# Tuning a minibinder against a GYD domain-containing protein

The target is a GYD domain-containing protein from Rhodospirillaceae.

Target sequence: MSKYVFIAKYSIDAIKGMISSPQDRKDAIGKLLSAAGMSMTDCFFSPSSARVVLIAEGPAKARDALVMMIMASGSFDLDSEVIDIVDSDEFIDCMKQAGQLVSAYKAAGQ

Starting binder: SKKEKLEKEKEEIRDEFLDQLYELFMEFMEKLAQIFKKNGGKFDKEEVRKAQKEFQSQLEELQDNALEKQEKAKEKYS

Modelled complex:
């Protein structure tokens, strides 16, 4: 199970709709995540930038499906972002593995 | 065990939902391509919004079906 940050900007039409009929957008996102087999770590909204910031965990197939939904829903502008994230210990392991790959490549090239 | 069977069934429900969503997305992309071609290489805003609303409506149906199956599975193995 991998962790992701989804950053999506609401369209102007979605903002107008939410102002006219406020709804719990976190609950709606939670239902989609449950159907996709993902778990929500946190969900934040930025009124100043009209963005949702969702931190979730799940398989890559579910991550990709959420990106497809964001693109197709009409609630968001098309410039959404997905950032794969790891904790500090995992990042250290990534750096160690990267160091091994760099060393191996140089040795073969020499 | 009941816990193992429940988790396996939840994975199957998830995989079915994700496959259905992929197919729905591909249908949406085909509609966008048709709109693009019909309008001389442009995306008419009204037609795109209609396609997006249809996608959202169908997604909600798929989502409700998946959640309902999850609840039935929980009851089955409770």
């Amino acid at each position: 199970m991998s962790k992701y940050v989804f950053i999506a900007k609401y369209s102007i039409d979605a903002i107008k709709g939410m102002i006219s009929s406020p709804q719990d957008r976190k609950d709606a996102i939670g239902k989609l995540l449950s159907a996709a087999g993902m778990s929500m770590t946190d969900c934040f909204f930025s009124p100043s930038s009209a963005r949702v910031v969702l931190i979730a965990e799940g398989p890559a197939k579910a991550r990709d499906a959420l990106v497809m939904m964001i693109m197709a829903s009409g609630s968001f502008d098309l410039d959404s972002e997905v950032i794969d994230i790891v904790d500090s210990d995992e990042f250290i392991d990534c750096m160690k593995q990267a160091g091994q790959l760099v060393s191996a490549y140089k040795a073969a090239g020499q | 065990s009941k816990k193992e069977k429940l988790e396996k069934e939840k994975e199957e429900i998830r995989d079915e939902f994700l496959d259905q969503l992929y197919e729905l997305f591909m249908e949406f992309m085909e509609k966008l391509a048709q709109i693009f071609k019909k309008n001389g290489g442009k995306f008419d805003k009204e037609e795109v919004r209609k396609a997006q609303k249809e996608f959202q409506s169908q997604l909600e149906e798929l989502q409700d079906n998946a959640l309902e199956k999850q609840e039935k599975a929980k009851e089955k193995y409770s």

All structures and binding effects described here come from computation, with no measurements behind them.

## The aromatic cluster around target A72

Round 1 makes F25Y + F55M in the starting binder, which is the first parent (the best design so far). F25, on helix 1, rests against target M68, M71 and A72, while F55, on helix 2, covers target M69 and A72. Predicted binding is far weaker, and the pair is dropped. The variant has no reliable placement on the target, so its contacts are unknown. A hydroxyl on a nonpolar surface could be costly, as could losing a ring, but this round cannot separate the two.

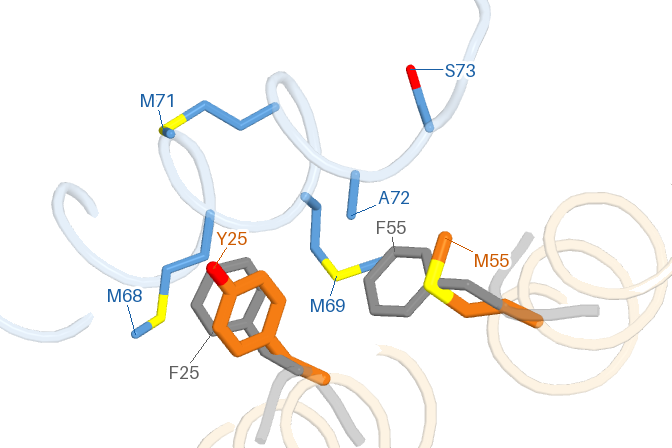
F25Y + F55M near target M68, M69, M71 and A72, with old side chains in gray, new ones in orange and target residues in blue. The close-ups each come from a single predicted structure, whose polar contacts are dashed; the description keeps to bonds found in a majority of the models.

Round 2 tries F28Y + Q52E. Binder F28 meets target A72 from helix 1, and Q52 lies against target G74 from helix 2. The result is a large predicted loss, so the parent stays. Again the complex is too uncertain to interpret. Burying a hydroxyl or placing a negative charge near backbone carbonyls might be responsible, though neither replacement can be blamed individually.

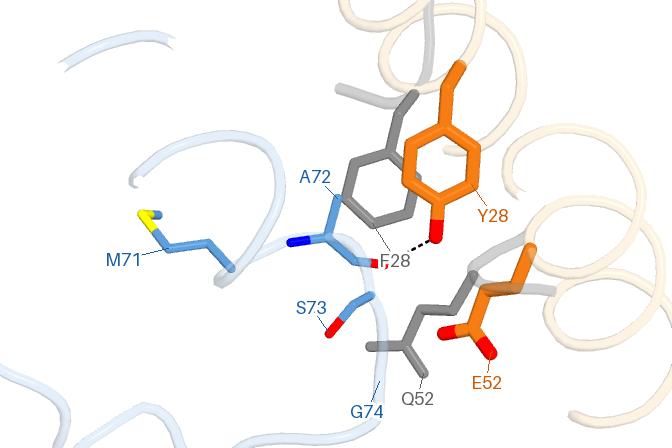
F28Y + Q52E with target M71, A72, S73 and G74.

Round 3 tests F55I alone, replacing the binder ring that covers target M69 and A72. It ranks far lower than the parent and is discarded. No dependable binding geometry emerges. Since isoleucine is also hydrophobic, the likely lesson is that this spot needs the reach and flat shape of phenylalanine.

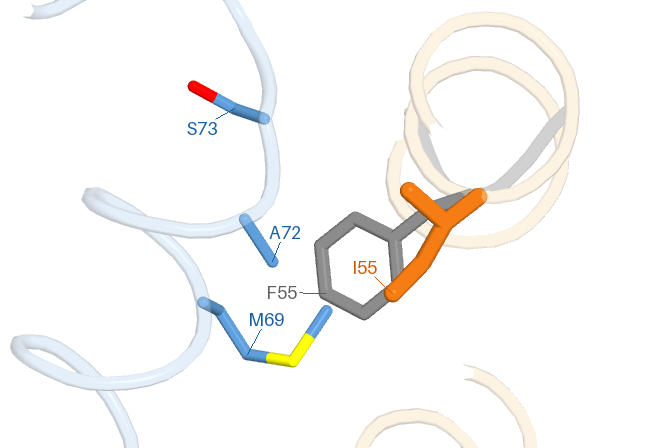
F55I beside target M69, A72 and S73.

Round 4 makes F25I, at the binder residue spanning target M68, M71 and A72. Predicted binding drops sharply, and F25 is retained. The variant cannot be placed with any certainty. A shorter side chain that branches next to the backbone probably cannot cover the same surface as the ring.

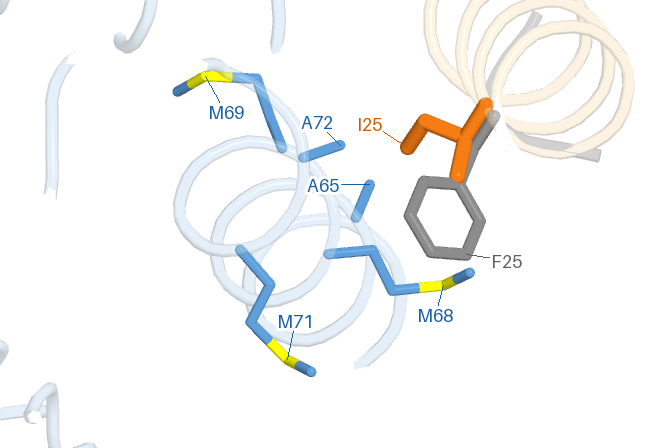
F25I with target A65, M68, M69, M71 and A72.

## Along the face of helix 2

Round 5 introduces L59K, where the binder leucine touches target M69. Predicted binding is essentially unchanged, and the parent is kept. The lysine only grazes target L32, and binder Q63 loses its hydrogen bond to the backbone of that same residue. Lysine may be tolerated because it suits a helix and can turn its charge toward solvent.

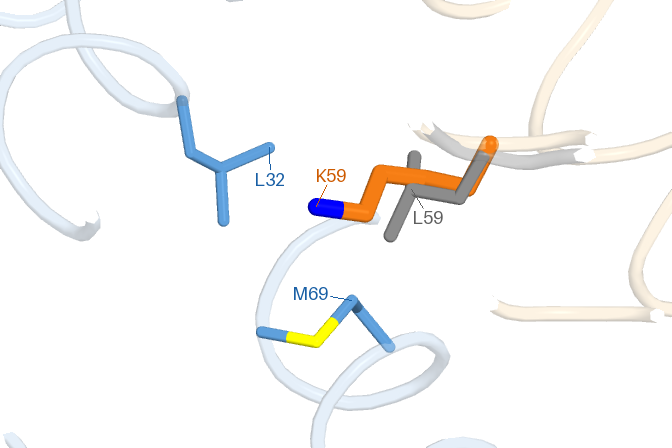
L59K near target L32 and M69.

Round 6 is Q56R, at a binder glutamine that hardly reaches target S73. This ranks higher and becomes the parent. R56 lies against S73 and hydrogen bonds to its backbone. Binder Q52 and F55 also gain contact with S73, and binder Q70 adds a hydrogen bond to target S34. Arginine's length plausibly brings a donor within reach of the target backbone and helps seat the neighboring side chains.

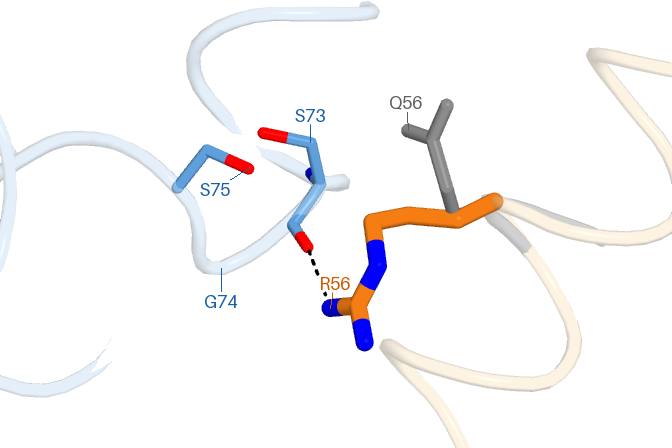
Q56R alongside target S73, G74 and S75.

Round 7 adds Q63I to the new parent. Binder Q63 contacts target K31 and L32 and hydrogen bonds to the L32 backbone. Predicted binding is stronger, so I63 is carried forward with R56. The isoleucine still touches both target residues but gives up the hydrogen bond, and binder L67 loses contact with target S34 and A35. The contacts alone do not explain the gain. A nonpolar side chain may simply be a better match for leucine and the hydrocarbon stem of lysine, and cheaper to remove from water.

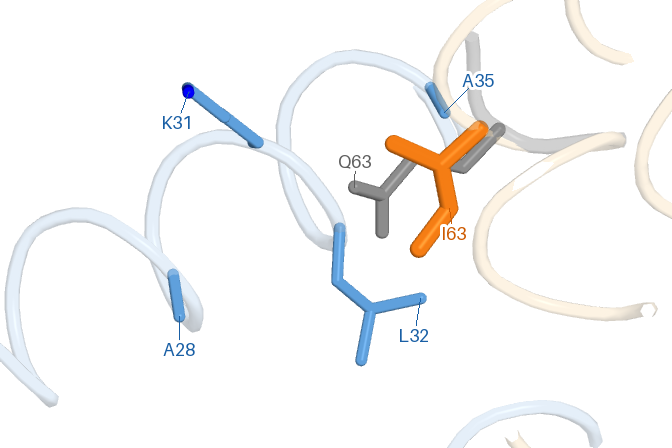
Q63I with target A28, K31, L32 and A35.

## The early turns of helix 1

Round 8 combines R14S + Y22F. Binder R14 leans on target A36 and G37, and Y22 sits against target M68. The pair gives a predicted gain, and both join the parent. S14 hydrogen bonds to the backbone of target A35 and G37, while F22 keeps the M68 contact. A small polar residue may fit better where the target helix turns into a loop, although this round alone cannot assign the credit.

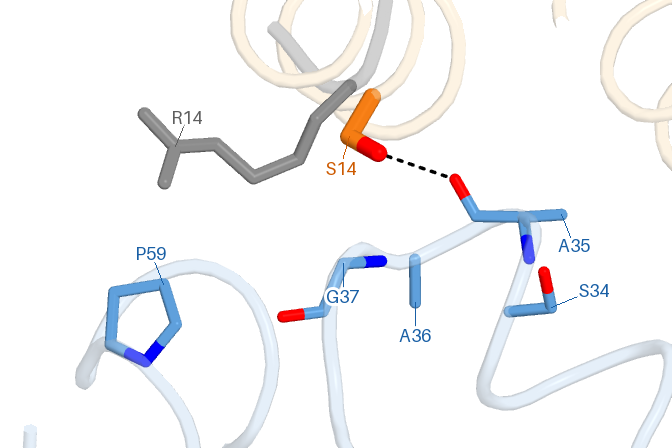
R14S near target S34, A35, A36 and G37.

## Positions around the core on both helices

Round 9 makes L59I, at the helix 2 leucine next to target M69. The variant ranks lower and is set aside. I59 still touches M69, but contacts disappear elsewhere: binder L21 with target A65, binder F25 with target M71, and binder Q52 with target G74. Given that lysine is tolerated here, the likely problem is branching close to the backbone, which may shift how the helices sit.

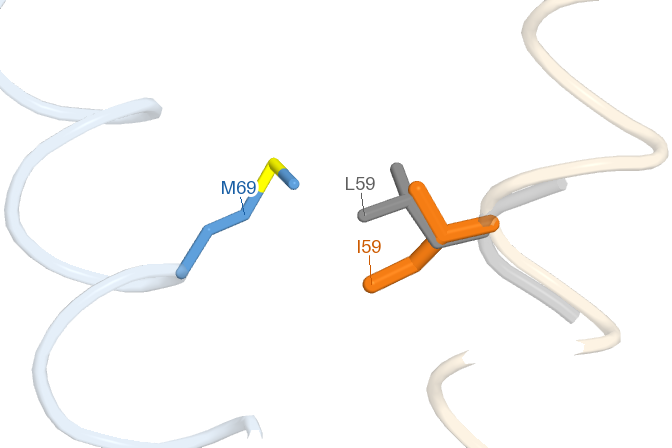
L59I next to target M69.

Round 10 tries L62M, at a helix 2 position with no consistent target contact. Predicted binding holds level, and L62 stays. Methionine finds no lasting partner either, which probably explains why the swap matters so little.

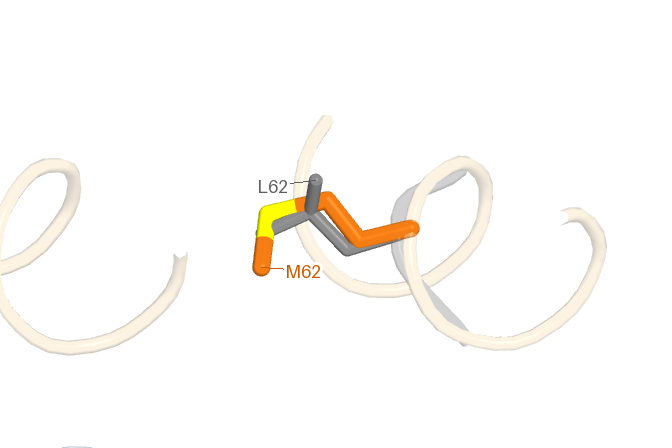
L62M, with no target residue close enough to be drawn.

Round 11 shortens a helix 2 side chain with Q52N. In the parent, this glutamine lies along target S73 and G74. The two designs rank about equally, so Q52 is kept. Asparagine preserves both contacts and adds a hydrogen bond to the backbone of target A72. That bond may only repay the cost of giving up bonds to water.

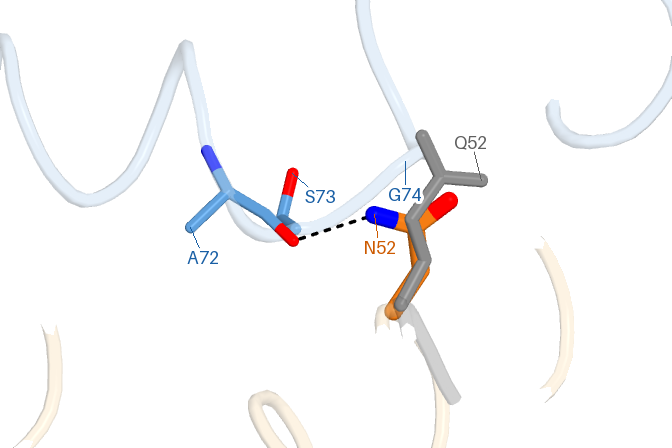
Q52N with target A72, S73 and G74.

Round 12 is L18V on helix 1, where leucine nestles among target A36, K61 and A62. There is no clear predicted gain or loss, and the parent stands. Valine keeps those contacts and adds target A65. Meanwhile, binder S14 trades its backbone hydrogen bonds for contact with target A36. These changes may offset one another, and the S14 hydrogen bonds do not appear indispensable.

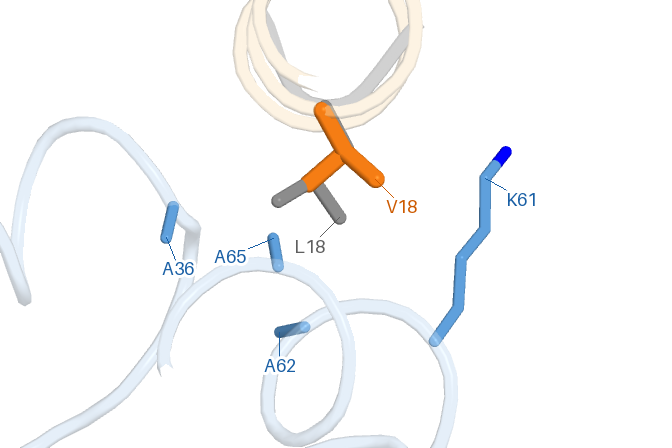
L18V among target A36, K61, A62 and A65.

Round 13 makes R49Y, replacing the helix 2 arginine that forms a salt bridge with target D13. Predicted binding is about the same, and the replacement is not adopted. Tyrosine only brushes D13. The salt bridge seems to contribute little, as is common when water competes for both charges.

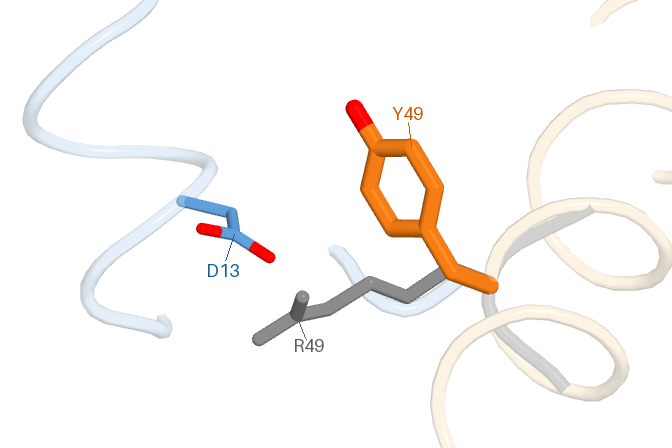
R49Y opposite target D13.

Round 14 tests F22Y, restoring the hydroxyl on the binder ring beside target M68. It ranks alongside the parent, which keeps F22. Tyrosine makes the same M68 contact, so either ring appears to serve. Because this undoes half of round 8 without an evident cost, R14S is the likely source of that predicted gain.

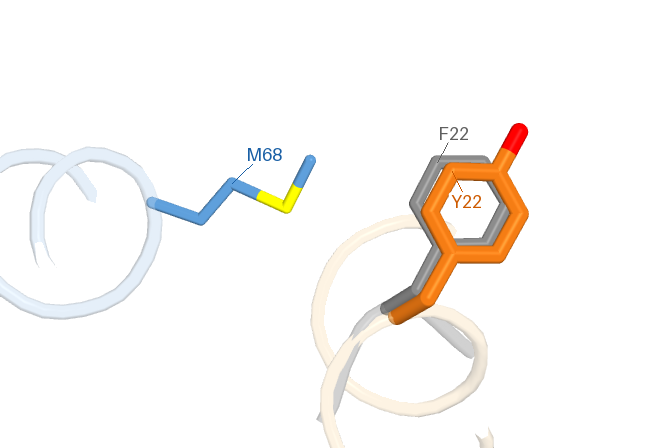
F22Y beside target M68.

## The target surface from M68 to S73

Round 15 pairs F55Y + R56T on helix 2. Binder F55 covers target M69, A72 and S73, while R56 rests on S73 and bonds to its backbone. A large predicted loss follows, and neither is kept. Y55 retains A72 and S73 but loses M69, and T56 scarcely reaches S73. Binder F25 also loses target M71, and binder Q52 loses S73. The hydroxyl may displace the ring, and threonine is probably too short for the backbone bond, but their separate shares are unknown.

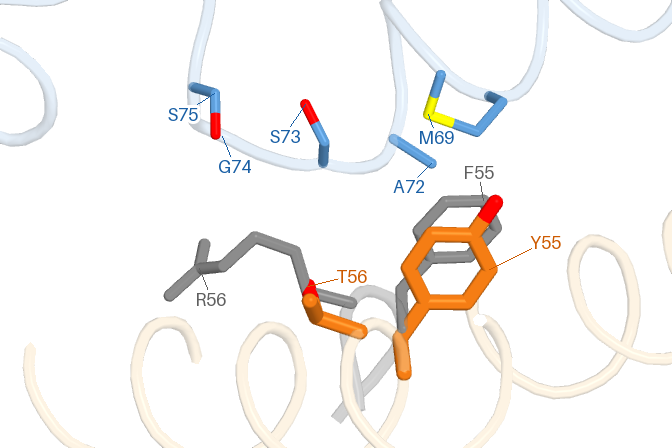
F55Y + R56T with target M69, A72, S73, G74 and S75.

Round 16 makes F25M, at the helix 1 ring lying across target M68, M71 and A72. Predicted binding is much weaker, leaving the parent in place. Methionine touches target M68 and M69 but no longer M71 or A72. Together with F25I, this suggests that a hydrophobic chain cannot stand in for the broad, rigid ring.

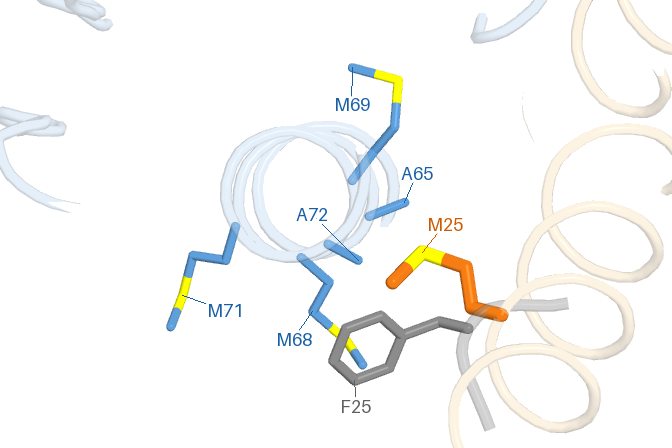
F25M near target A65, M68, M69, M71 and A72.

## The whole interface

The best design carries R14S + Y22F + Q56R + Q63I. It ranks far higher than the starting binder, and its interface is predicted with confidence.

Final binder: SKKEKLEKEKEEISDEFLDQLFELFMEFMEKLAQIFKKNGGKFDKEEVRKAQKEFRSQLEELIDNALEKQEKAKEKYS

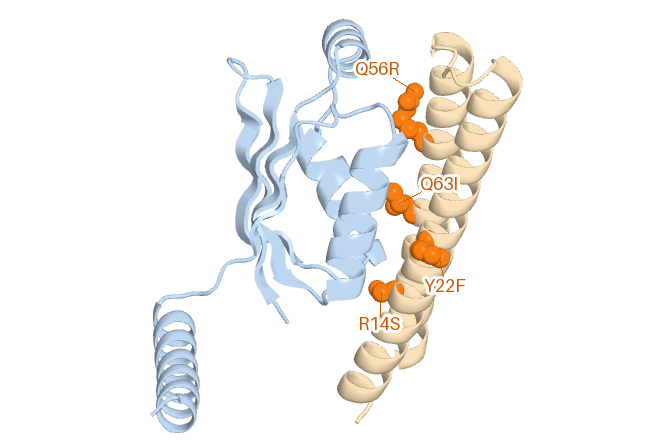
The final complex, with the target in pale blue, the binder in pale orange and the side chains that differ from the start as orange spheres.

Above all, the predictions favor phenylalanine at binder positions 25 and 55, covering the nonpolar target patch of M68, M69, M71 and A72. Around that core, they favor a long hydrogen bond donor, arginine, at 56 to reach the target S73 backbone. They also prefer nonpolar isoleucine at 63 against target K31 and L32, and probably a small residue such as serine at 14 beside target A35 to G37.

Other binder positions leave some freedom: leucine or valine at 18, phenylalanine or tyrosine at 22, arginine or tyrosine at 49, either neutral amide at 52, and leucine or methionine at 62. Position 59 accepts leucine or lysine, but isoleucine brings a predicted loss.

The main thing to avoid is exchanging either core ring for a nonaromatic side chain. Tyrosine at binder 25, 28 or 55, glutamate at 52 and threonine at 56 also deserve caution, although each is seen only as part of a pair with much weaker predicted binding.